Designing a nanobody against a bacterial dUTPase

Target sequence: MDLEVLIIAQDGFEPIYAKPGDAGCDLRSTNELVIPAGERMLVHTGLKLAMPDGYVGLVHPRSGLAAKHGITVLNSPGTVDAGYRGEIMVTLLNTSAEDFHIEVGDRIAQLLFQKVERARFIAVNELPESSRGESGFGSSGRS

Starting nanobody sequence: EVQLVESGGGVVQPGGSLRLSCVASRIDLSKRLVAWYRQTPGNQRDWLATISTRGRTLYADSVKGRFTVSRDNAKNTVYLQMNSLRPEDTALYYCRDLTDSYWGQGTLVTVSS

Computed backbone of the complex, before any changes:
């Protein structure tokens, strides 16, 4: 059963899943932009949305832009709270040595939706024992 | 509130020159990515020039060699020097802070005999 998400979008800028089974839908730039080498900027998508409580929107880079042009989302994944009603905007970073040109309508990021839990924190003086204990970060690799 | 105010537009004959100014309040342009755009009625805003946070300048092919973007940090101002103006340059000119996406109100440039 698909998640229902209400949207307000410019005509031609609705998010679209390009292929069956895609995890993310495309976000497009509403402006022509040039991101100079090594710089970042805020990109408008013209999209507002309302998702149900208990969900988060995640803004991820597009793999082709990252691999071929060094373009990423600076705060990836960009977090869109369920109650946010403003325009979804994307902070792009150009990590390459070349300037990157964006035309109006270019796909600049992707948007995923996931269930998310809100924790209730219970402060204690000791944690329960576990088989892992304090063994993190490659504990199996030190021996 | 953050404001960008363009000025220096006007009427000029073909081949003439104008210098546009973009003065900011409540943000410091010295550390910002700033661009100039122009718009004719019914069309999207076209990118013209950018001055990077490190002072590097970039230009659209249509204006390269004729337009120069510069920054005066003491005045919190970015300039667009426009030389060899053509009738096709007639438009509303905007400055834009690309770091947080603030726009100015625009200043009109008319190139006509």
């Amino acid at each position: 059963m698909d998640l229902e998400v209400l949207i307000i979008a410019q005509d031609g800028f609705e998010p679209i899943y390009a292929k069956p089974g895609d995890a993310g839908c495309d976000l497009r730039s509403t402006n022509e932009l040039v991101i100079p080498a090594g710089e970042r900027m805020l990109v408008h998508t013209g999209l507002k949305l309302a998702m149900p409580d208990g969900y988060v929107g995640l803004v991820h880079p597009r793999s082709g832009l990252a691999a071929k042009h060094g373009i990423t989302v600076l705060n990836s994944p960009g977090t869109v709270d369920a109650g946010y009603r403003g325009e979804i905007m994307v902070t792009l970073l150009n990590t390459s040595a070349e300037d990157f040109h964006i035309e109006v309508g270019d796909r600049i990021a992707q948007l995923l939706f996931q269930k998310v839990e809100r924790a209730r924190f219970i402060a204690v003086n000791e944690l329960p024992e576990s088989s892992r204990g304090e063994s993190g970060f490659g504990s199996s690799g030190r021996s | 509130e953050v404001q960008l105010v363009e000025s220096g537009g006007g009427v000029v004959q073909p081949g003439g020159s104008l210098r546009l100014s973009c003065v900011a309040s409540r943000i410091d342009l010295s550390k910002r990515l700033v661009a100039w755009y122009r718009q004719t009625p019914g069309n999207q805003r076209d990118w013209l020039a950018t001055i990077s946070t490190r002072g590097r300048t970039l230009y659209a092919d249509s204006v390269k060699g004729r337009f120069t973007v510069s920054r005066d940090n003491a005045k919190n101002t970015v300039y667009l020097q426009m030389n060899s103006l053509r009738p096709e340059d007639t438009a509303l000119y905007y400055c834009r802070d690309l770091t947080d996406s603030y726009w100015g109100q625009g200043t009109l440039v008319t190139v006509s005999s």

The target is a bacterial deoxyuridine 5'-triphosphate nucleotidohydrolase, or dUTPase. The site is a patch of strands and loops where nonpolar V34, P36, M41 and L42 lie among H44 and the acidic E32, E39 and D99. Numbering is sequential along each chain and follows no antibody convention. All structures and binding effects here are inferred by computation, and none has been measured.

The starting nanobody uses all three binding loops. Its L33, in CDR1, rests against target P36, E39 and M41. CDR2 meets target P36, E39 and D99, while CDR3 meets N31, M41, L42 and H44. In the binder's framework, W47 lies against target E32 and V34, and Q44 touches target V104. Mutations always refer to the binder, and each candidate is made from, and compared with, the best design so far.

Candidate 1 combines S52->M in CDR2 with L98->K in CDR3, and it ranks far worse. Originally, S52 touches target P36 and E39, while L98 lies against target M41 and forms a backbone-to-backbone hydrogen bond with target L42. The candidate has no reliable modelled pose, so crowding at 52 and an unwelcome positive charge at 98 are only possibilities.

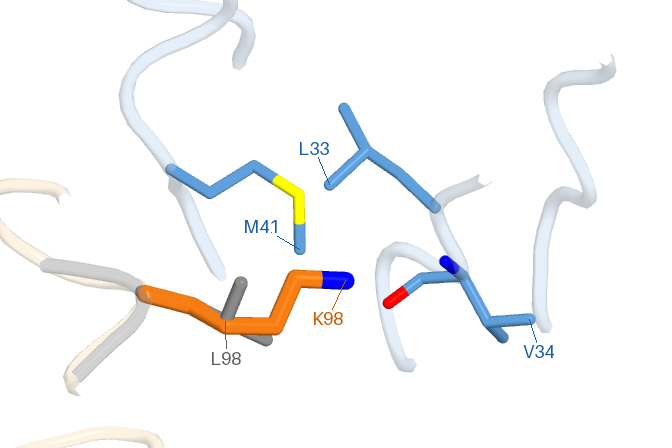
L98->K is laid onto the earlier pose, with the old side chain gray, the new one orange, and target L33, V34 and M41 blue. Throughout, dashed lines are the polar contacts of just the one model drawn; the text goes by what most predictions agree on, which may be fewer bonds.

Candidate 2 carries L33->K, T53->R and S101->W, and the predicted effect is strongly negative. It replaces the nonpolar CDR1 contact and two small hydrogen-bonding residues, T53 at target E39 and S101 at target H44. The model cannot place it with confidence. An acidic site evidently does not guarantee a reward for positive charge, although the bulky tryptophan could equally be responsible.

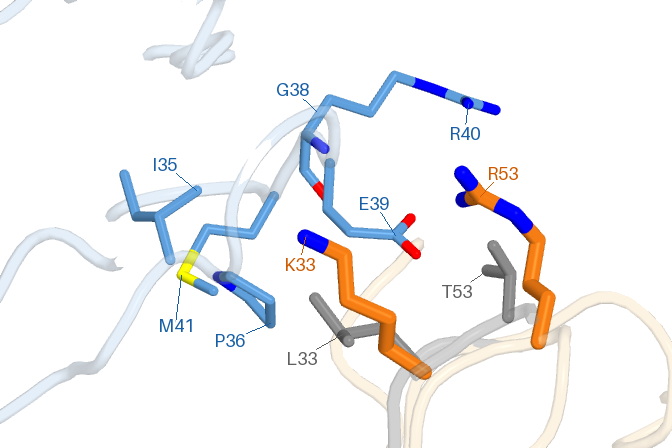
L33->K and T53->R are overlaid on the earlier pose near target P36, E39, R40 and M41.

Candidate 3, with R96->Q and L98->I in CDR3, is predicted to impair binding severely. R96 had donated a hydrogen bond to target N31, and L98 had met target M41 and L42. The new arrangement is uncertain. Glutamine may reach less far, or isoleucine, which branches beside the backbone, may disturb the pairing with L42.

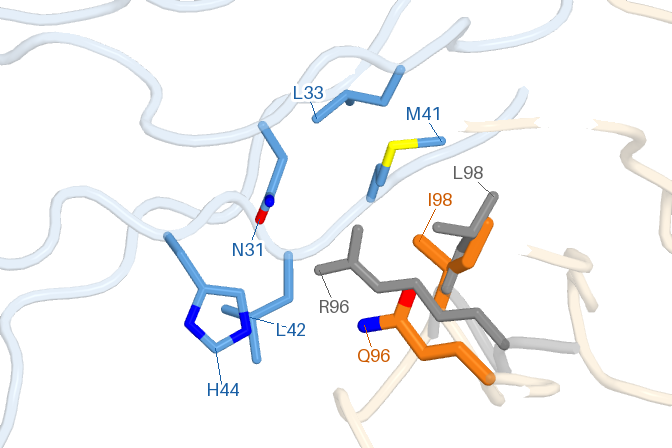
L98->I and R96->Q appear with target N31, M41, L42 and H44.

Candidate 4 makes the single mutation S52->V and ranks better. Valine touches target P36 and E39 just as serine did, but a small nonpolar side chain plausibly suits the proline ring better. The gain comes even though neighbouring binder T53 loses its hydrogen bonding and packing with E39. This becomes the best design so far.

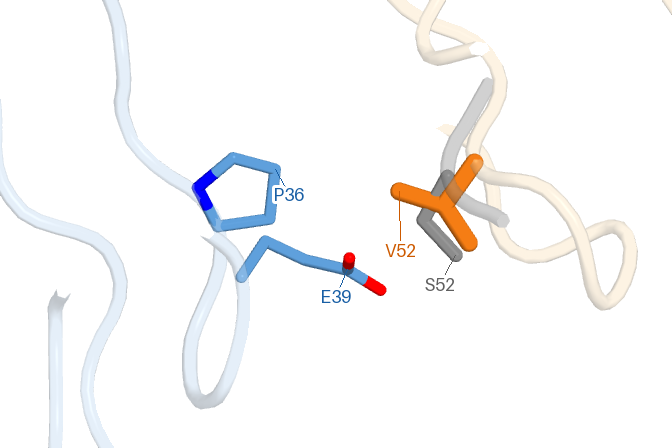
S52->V is shown beside target P36 and E39.

Candidate 5 adds L33->I, T53->H and L98->E, with a positive predicted effect. Binder position 33 keeps target E39 but leaves P36, and position 53 still has no lasting contact. E98 preserves leucine's packing against target M41 and its backbone bond to L42, a reminder that glutamate has a nonpolar stem. Elsewhere, binder Y37 and R96 lose their hydrogen bonds to target E32 and N31, respectively. These contacts do not explain the gain. All three mutations are carried forward.

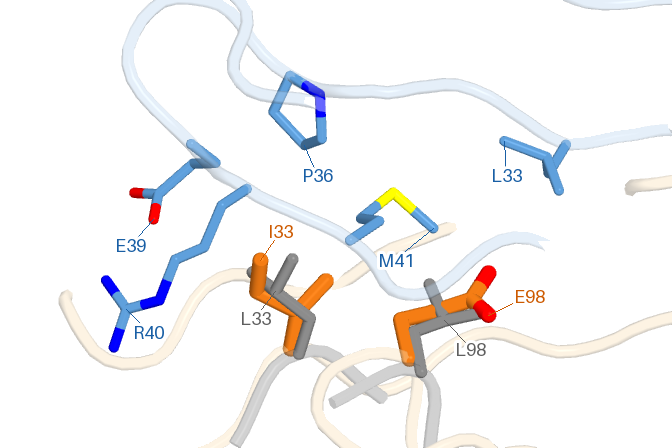
L33->I and L98->E are drawn with target P36, E39, R40 and M41.

Candidate 6 pairs K31->I in CDR1 with L58->I in CDR2 and ranks about the same. Position 31 makes no stable contact with either side chain, and I58 covers target P36 and D99 as leucine did. Neither mutation is kept.

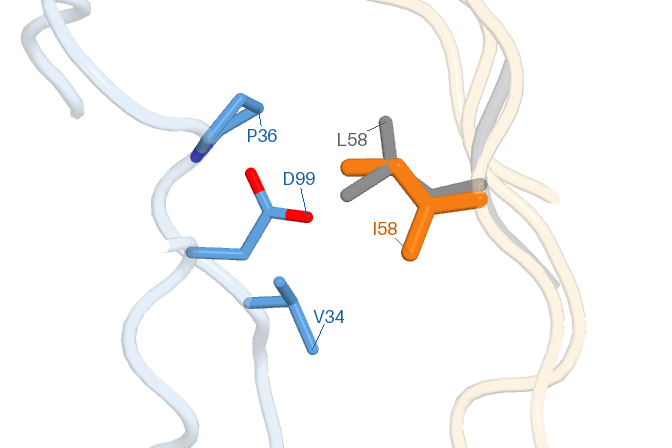
L58->I is shown near target V34, P36 and D99.

For candidate 7, with R56->I, E98->D and S101->T, the predicted effect is strongly negative. R56 in CDR2 had formed a salt bridge with target D99, which isoleucine cannot do. Aspartate also shortens the side chain facing target M41, and threonine adds a branch beside target H44. No dependable pose emerges, so the missing salt bridge is just one suspect.

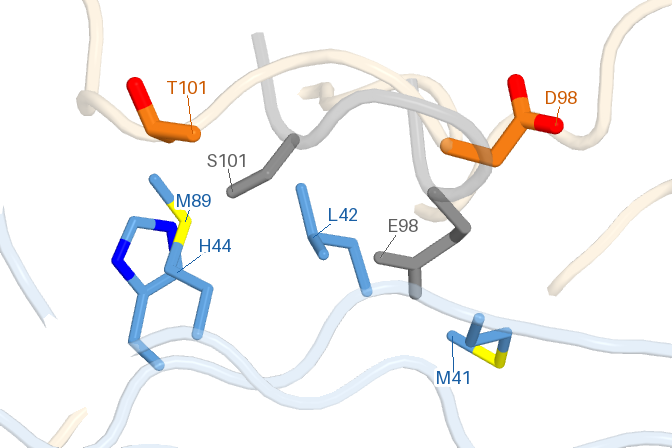
E98->D and S101->T are placed on the earlier pose beside target M41, L42, H44 and M89.

Candidate 8 introduces V52->T and S101->D, and it ranks worse. T52 keeps target P36 but loses E39, while D101 retains the hydrogen bond and packing with target H44 and also reaches L42. Threonine replaces a valine methyl with a hydroxyl, so polarity beside the proline may be the cost, though the mutations are not tested separately.

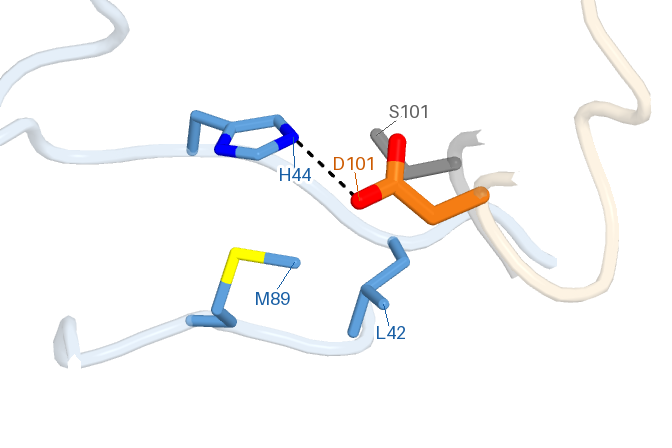
S101->D appears with target L42, H44 and M89.

Candidate 9 combines V52->T, L58->I and S101->D, and the predicted effect is roughly neutral. T52 again touches only target P36, I58 keeps target P36 and D99, and D101 engages target H44 as serine did. Only L58->I distinguishes this from candidate 8, suggesting that isoleucine helps in this setting despite having the same partners. Candidate 5 remains the best design so far.

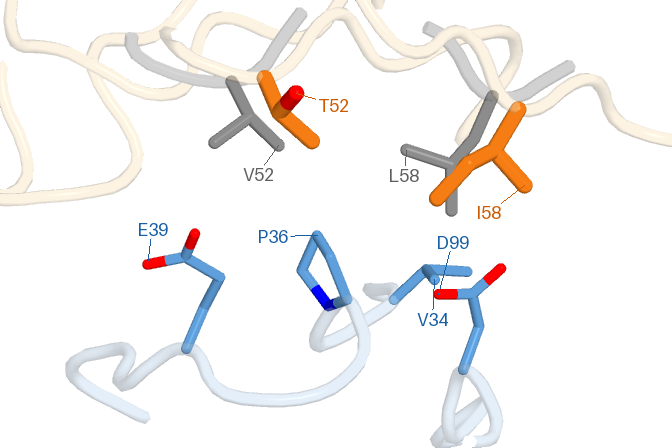
L58->I and V52->T are shown with target V34, P36, E39 and D99.

Candidate 10, carrying L58->K, E98->L and S101->D, ranks far worse, and its placement is unreliable. Leucine at 98 and aspartate at 101 have each appeared in well-defined complexes, so suspicion falls on K58. It puts a charge where leucine covered target P36, a cost that nearby target D99 may not repay.

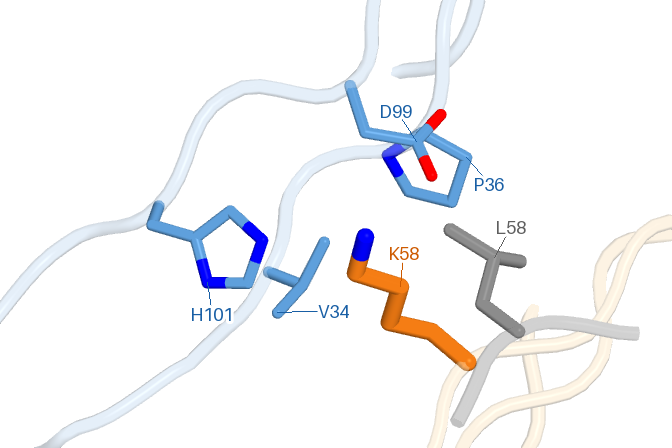
L58->K is drawn near target V34, P36, D99 and H101.

Candidate 11 makes the reversion I33->L, which is predicted to leave binding about unchanged. The side chain trades target E39 for P36, and binder Y37 gains contact with target L33. Either isomer seems acceptable, so candidate 5 probably owes its gain to its other mutations. I33 stays.

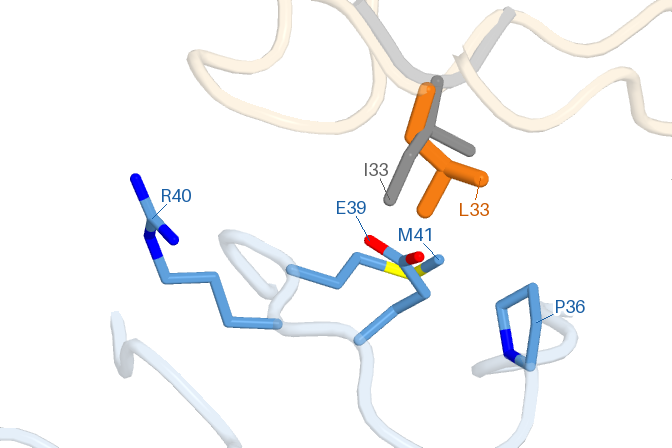
I33->L appears beside target P36, E39, R40 and M41.

Candidate 12 changes only E98->S and is predicted to impair binding. Serine still touches target M41 and keeps the backbone bond to L42, and binder Y37 regains its hydrogen bond to the backbone of target E32. The contacts alone do not explain the decline. Glutamate may cover M41 more fully or benefit from the charge of target R40, although no salt bridge is seen. E98 stays.

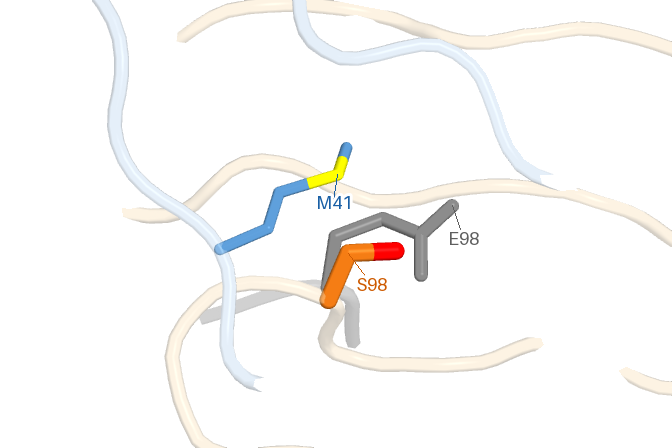
E98->S is shown against target M41.

Candidate 13 brings L58->E and D100->N, with a large negative predicted effect. L58 had rested on target P36 and D99, whereas D100 in CDR3 only grazed target L42. With no trustworthy pose to inspect, a reasonable inference is that E58 repels D99 and partners the proline poorly.

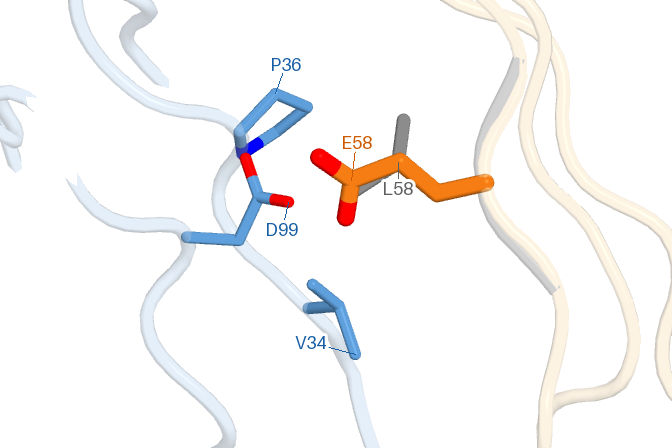
L58->E is superimposed on the earlier pose near target V34, P36 and D99.

Candidate 14 has I33->H, R56->Y and E98->W, and it ranks far worse. Rings replace the side chains that met target E39, D99 and M41, respectively, and the complex is no longer modelled convincingly. Tyrosine cannot supply arginine's salt bridge, and the added bulk may also fit badly.

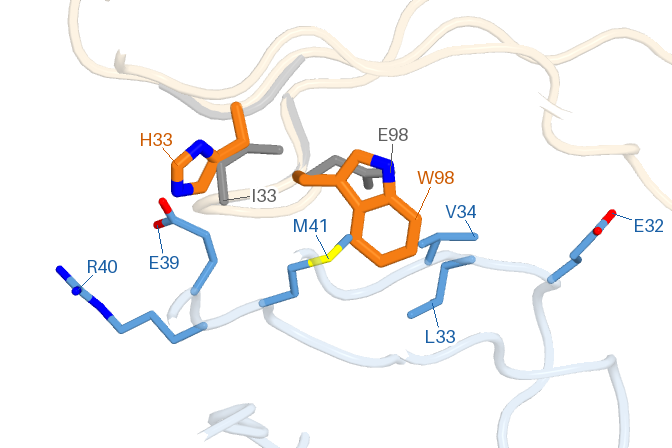
I33->H and E98->W are laid onto the earlier pose among target V34, E39, R40 and M41.

Candidate 15, with R56->E, E98->W and D100->M, is predicted to impair binding greatly. The charge facing target D99 is reversed, a large ring replaces the glutamate at target M41, and the residue skimming target L42 becomes nonpolar. Its new contacts cannot be read reliably. Every replacement of R56 has accompanied a steep fall, but always alongside a mutation at 98.

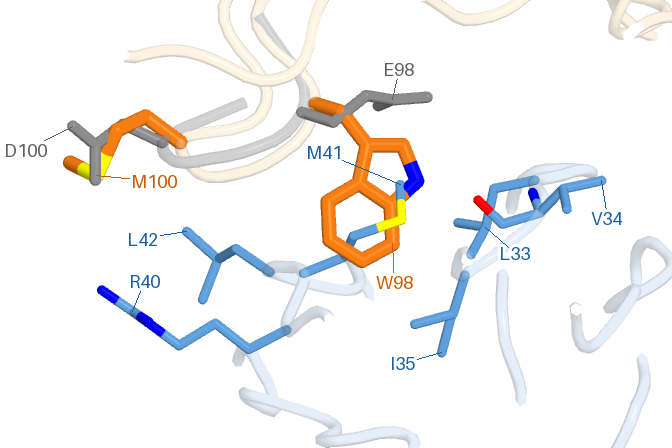
E98->W and D100->M are overlaid on the earlier pose near target V34, R40, M41 and L42.

Candidate 16 joins L58->I to R96->K and ranks better. I58 keeps target P36 and D99. R96, which by now hydrogen-bonds to the backbone of target L42, gives way to a lysine with no persistent contact. Binder Y37 recovers its bond to the backbone of target E32, while S101 stops packing against target H44 but keeps its hydrogen bond. Candidate 9 hints that isoleucine contributes, yet candidate 6 showed no gain with it, so the credit is unresolved. Both mutations are kept.

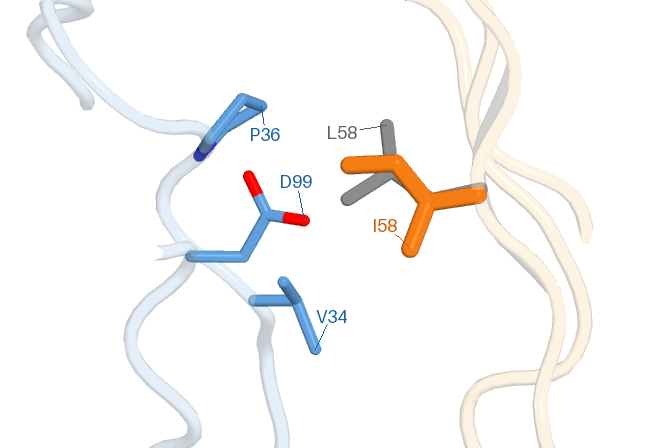
L58->I is drawn beside target V34, P36 and D99.

Candidate 17 adds R32->N and S101->D and is predicted to improve binding. Binder position 32, in CDR1, has no sustained contact before or after. Where serine offered only a hydrogen bond to target H44, D101 makes that bond and also lies against L42 and H44. A carboxylate is a plausible partner for histidine, but earlier candidates containing D101 did not improve, and N32 could act indirectly. Both mutations are carried forward.

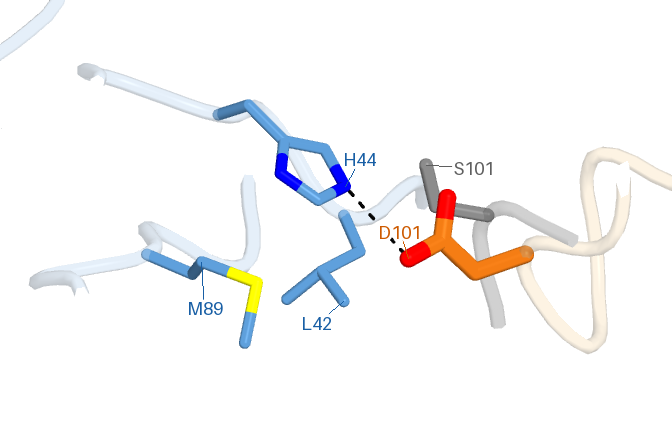
S101->D is shown next to target L42, H44 and M89.

Candidate 17 is the best design overall and ranks far better than the start, with a confidently predicted interface. It carries R32->N, L33->I, S52->V, T53->H, L58->I, R96->K, L98->E and S101->D.

Final nanobody sequence: EVQLVESGGGVVQPGGSLRLSCVASRIDLSKNIVAWYRQTPGNQRDWLATIVHRGRTIYADSVKGRFTVSRDNAKNTVYLQMNSLRPEDTALYYCKDETDDYWGQGTLVTVSS

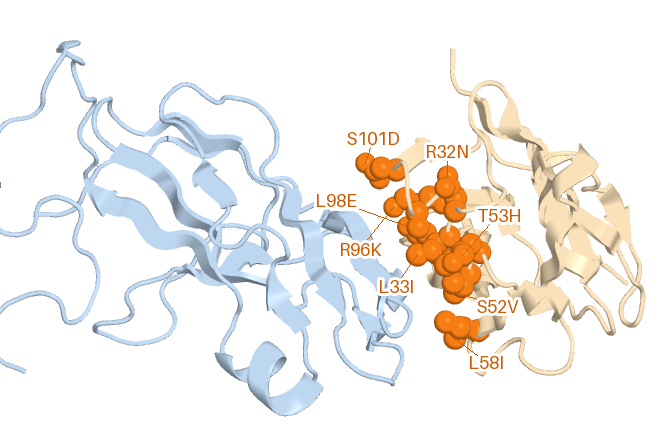
The whole final complex shows the target in pale blue, the binder in pale orange, and side chains that differ from the start as orange spheres.

For this target, the predictions favor compact nonpolar side chains around its P36: isoleucine or leucine at binder positions 33 and 58, and valine at 52. Around them, they favor binder R56 bridging to target D99, E98 lying against target M41, and a small hydrogen-bonding residue at 101, here aspartate, meeting target H44 and L42. The binder's framework completes the interface, with W47 against target E32, V34 and H101 and Q44 against target V104, although neither is tested by mutation.

The predictions argue against shrinking binder E98 to serine. Less certainly, because these mutations come in combinations, they also disfavor removing R56, placing a charge at 33 or 58, making 52 long or polar, and putting tryptophan at 98 or 101.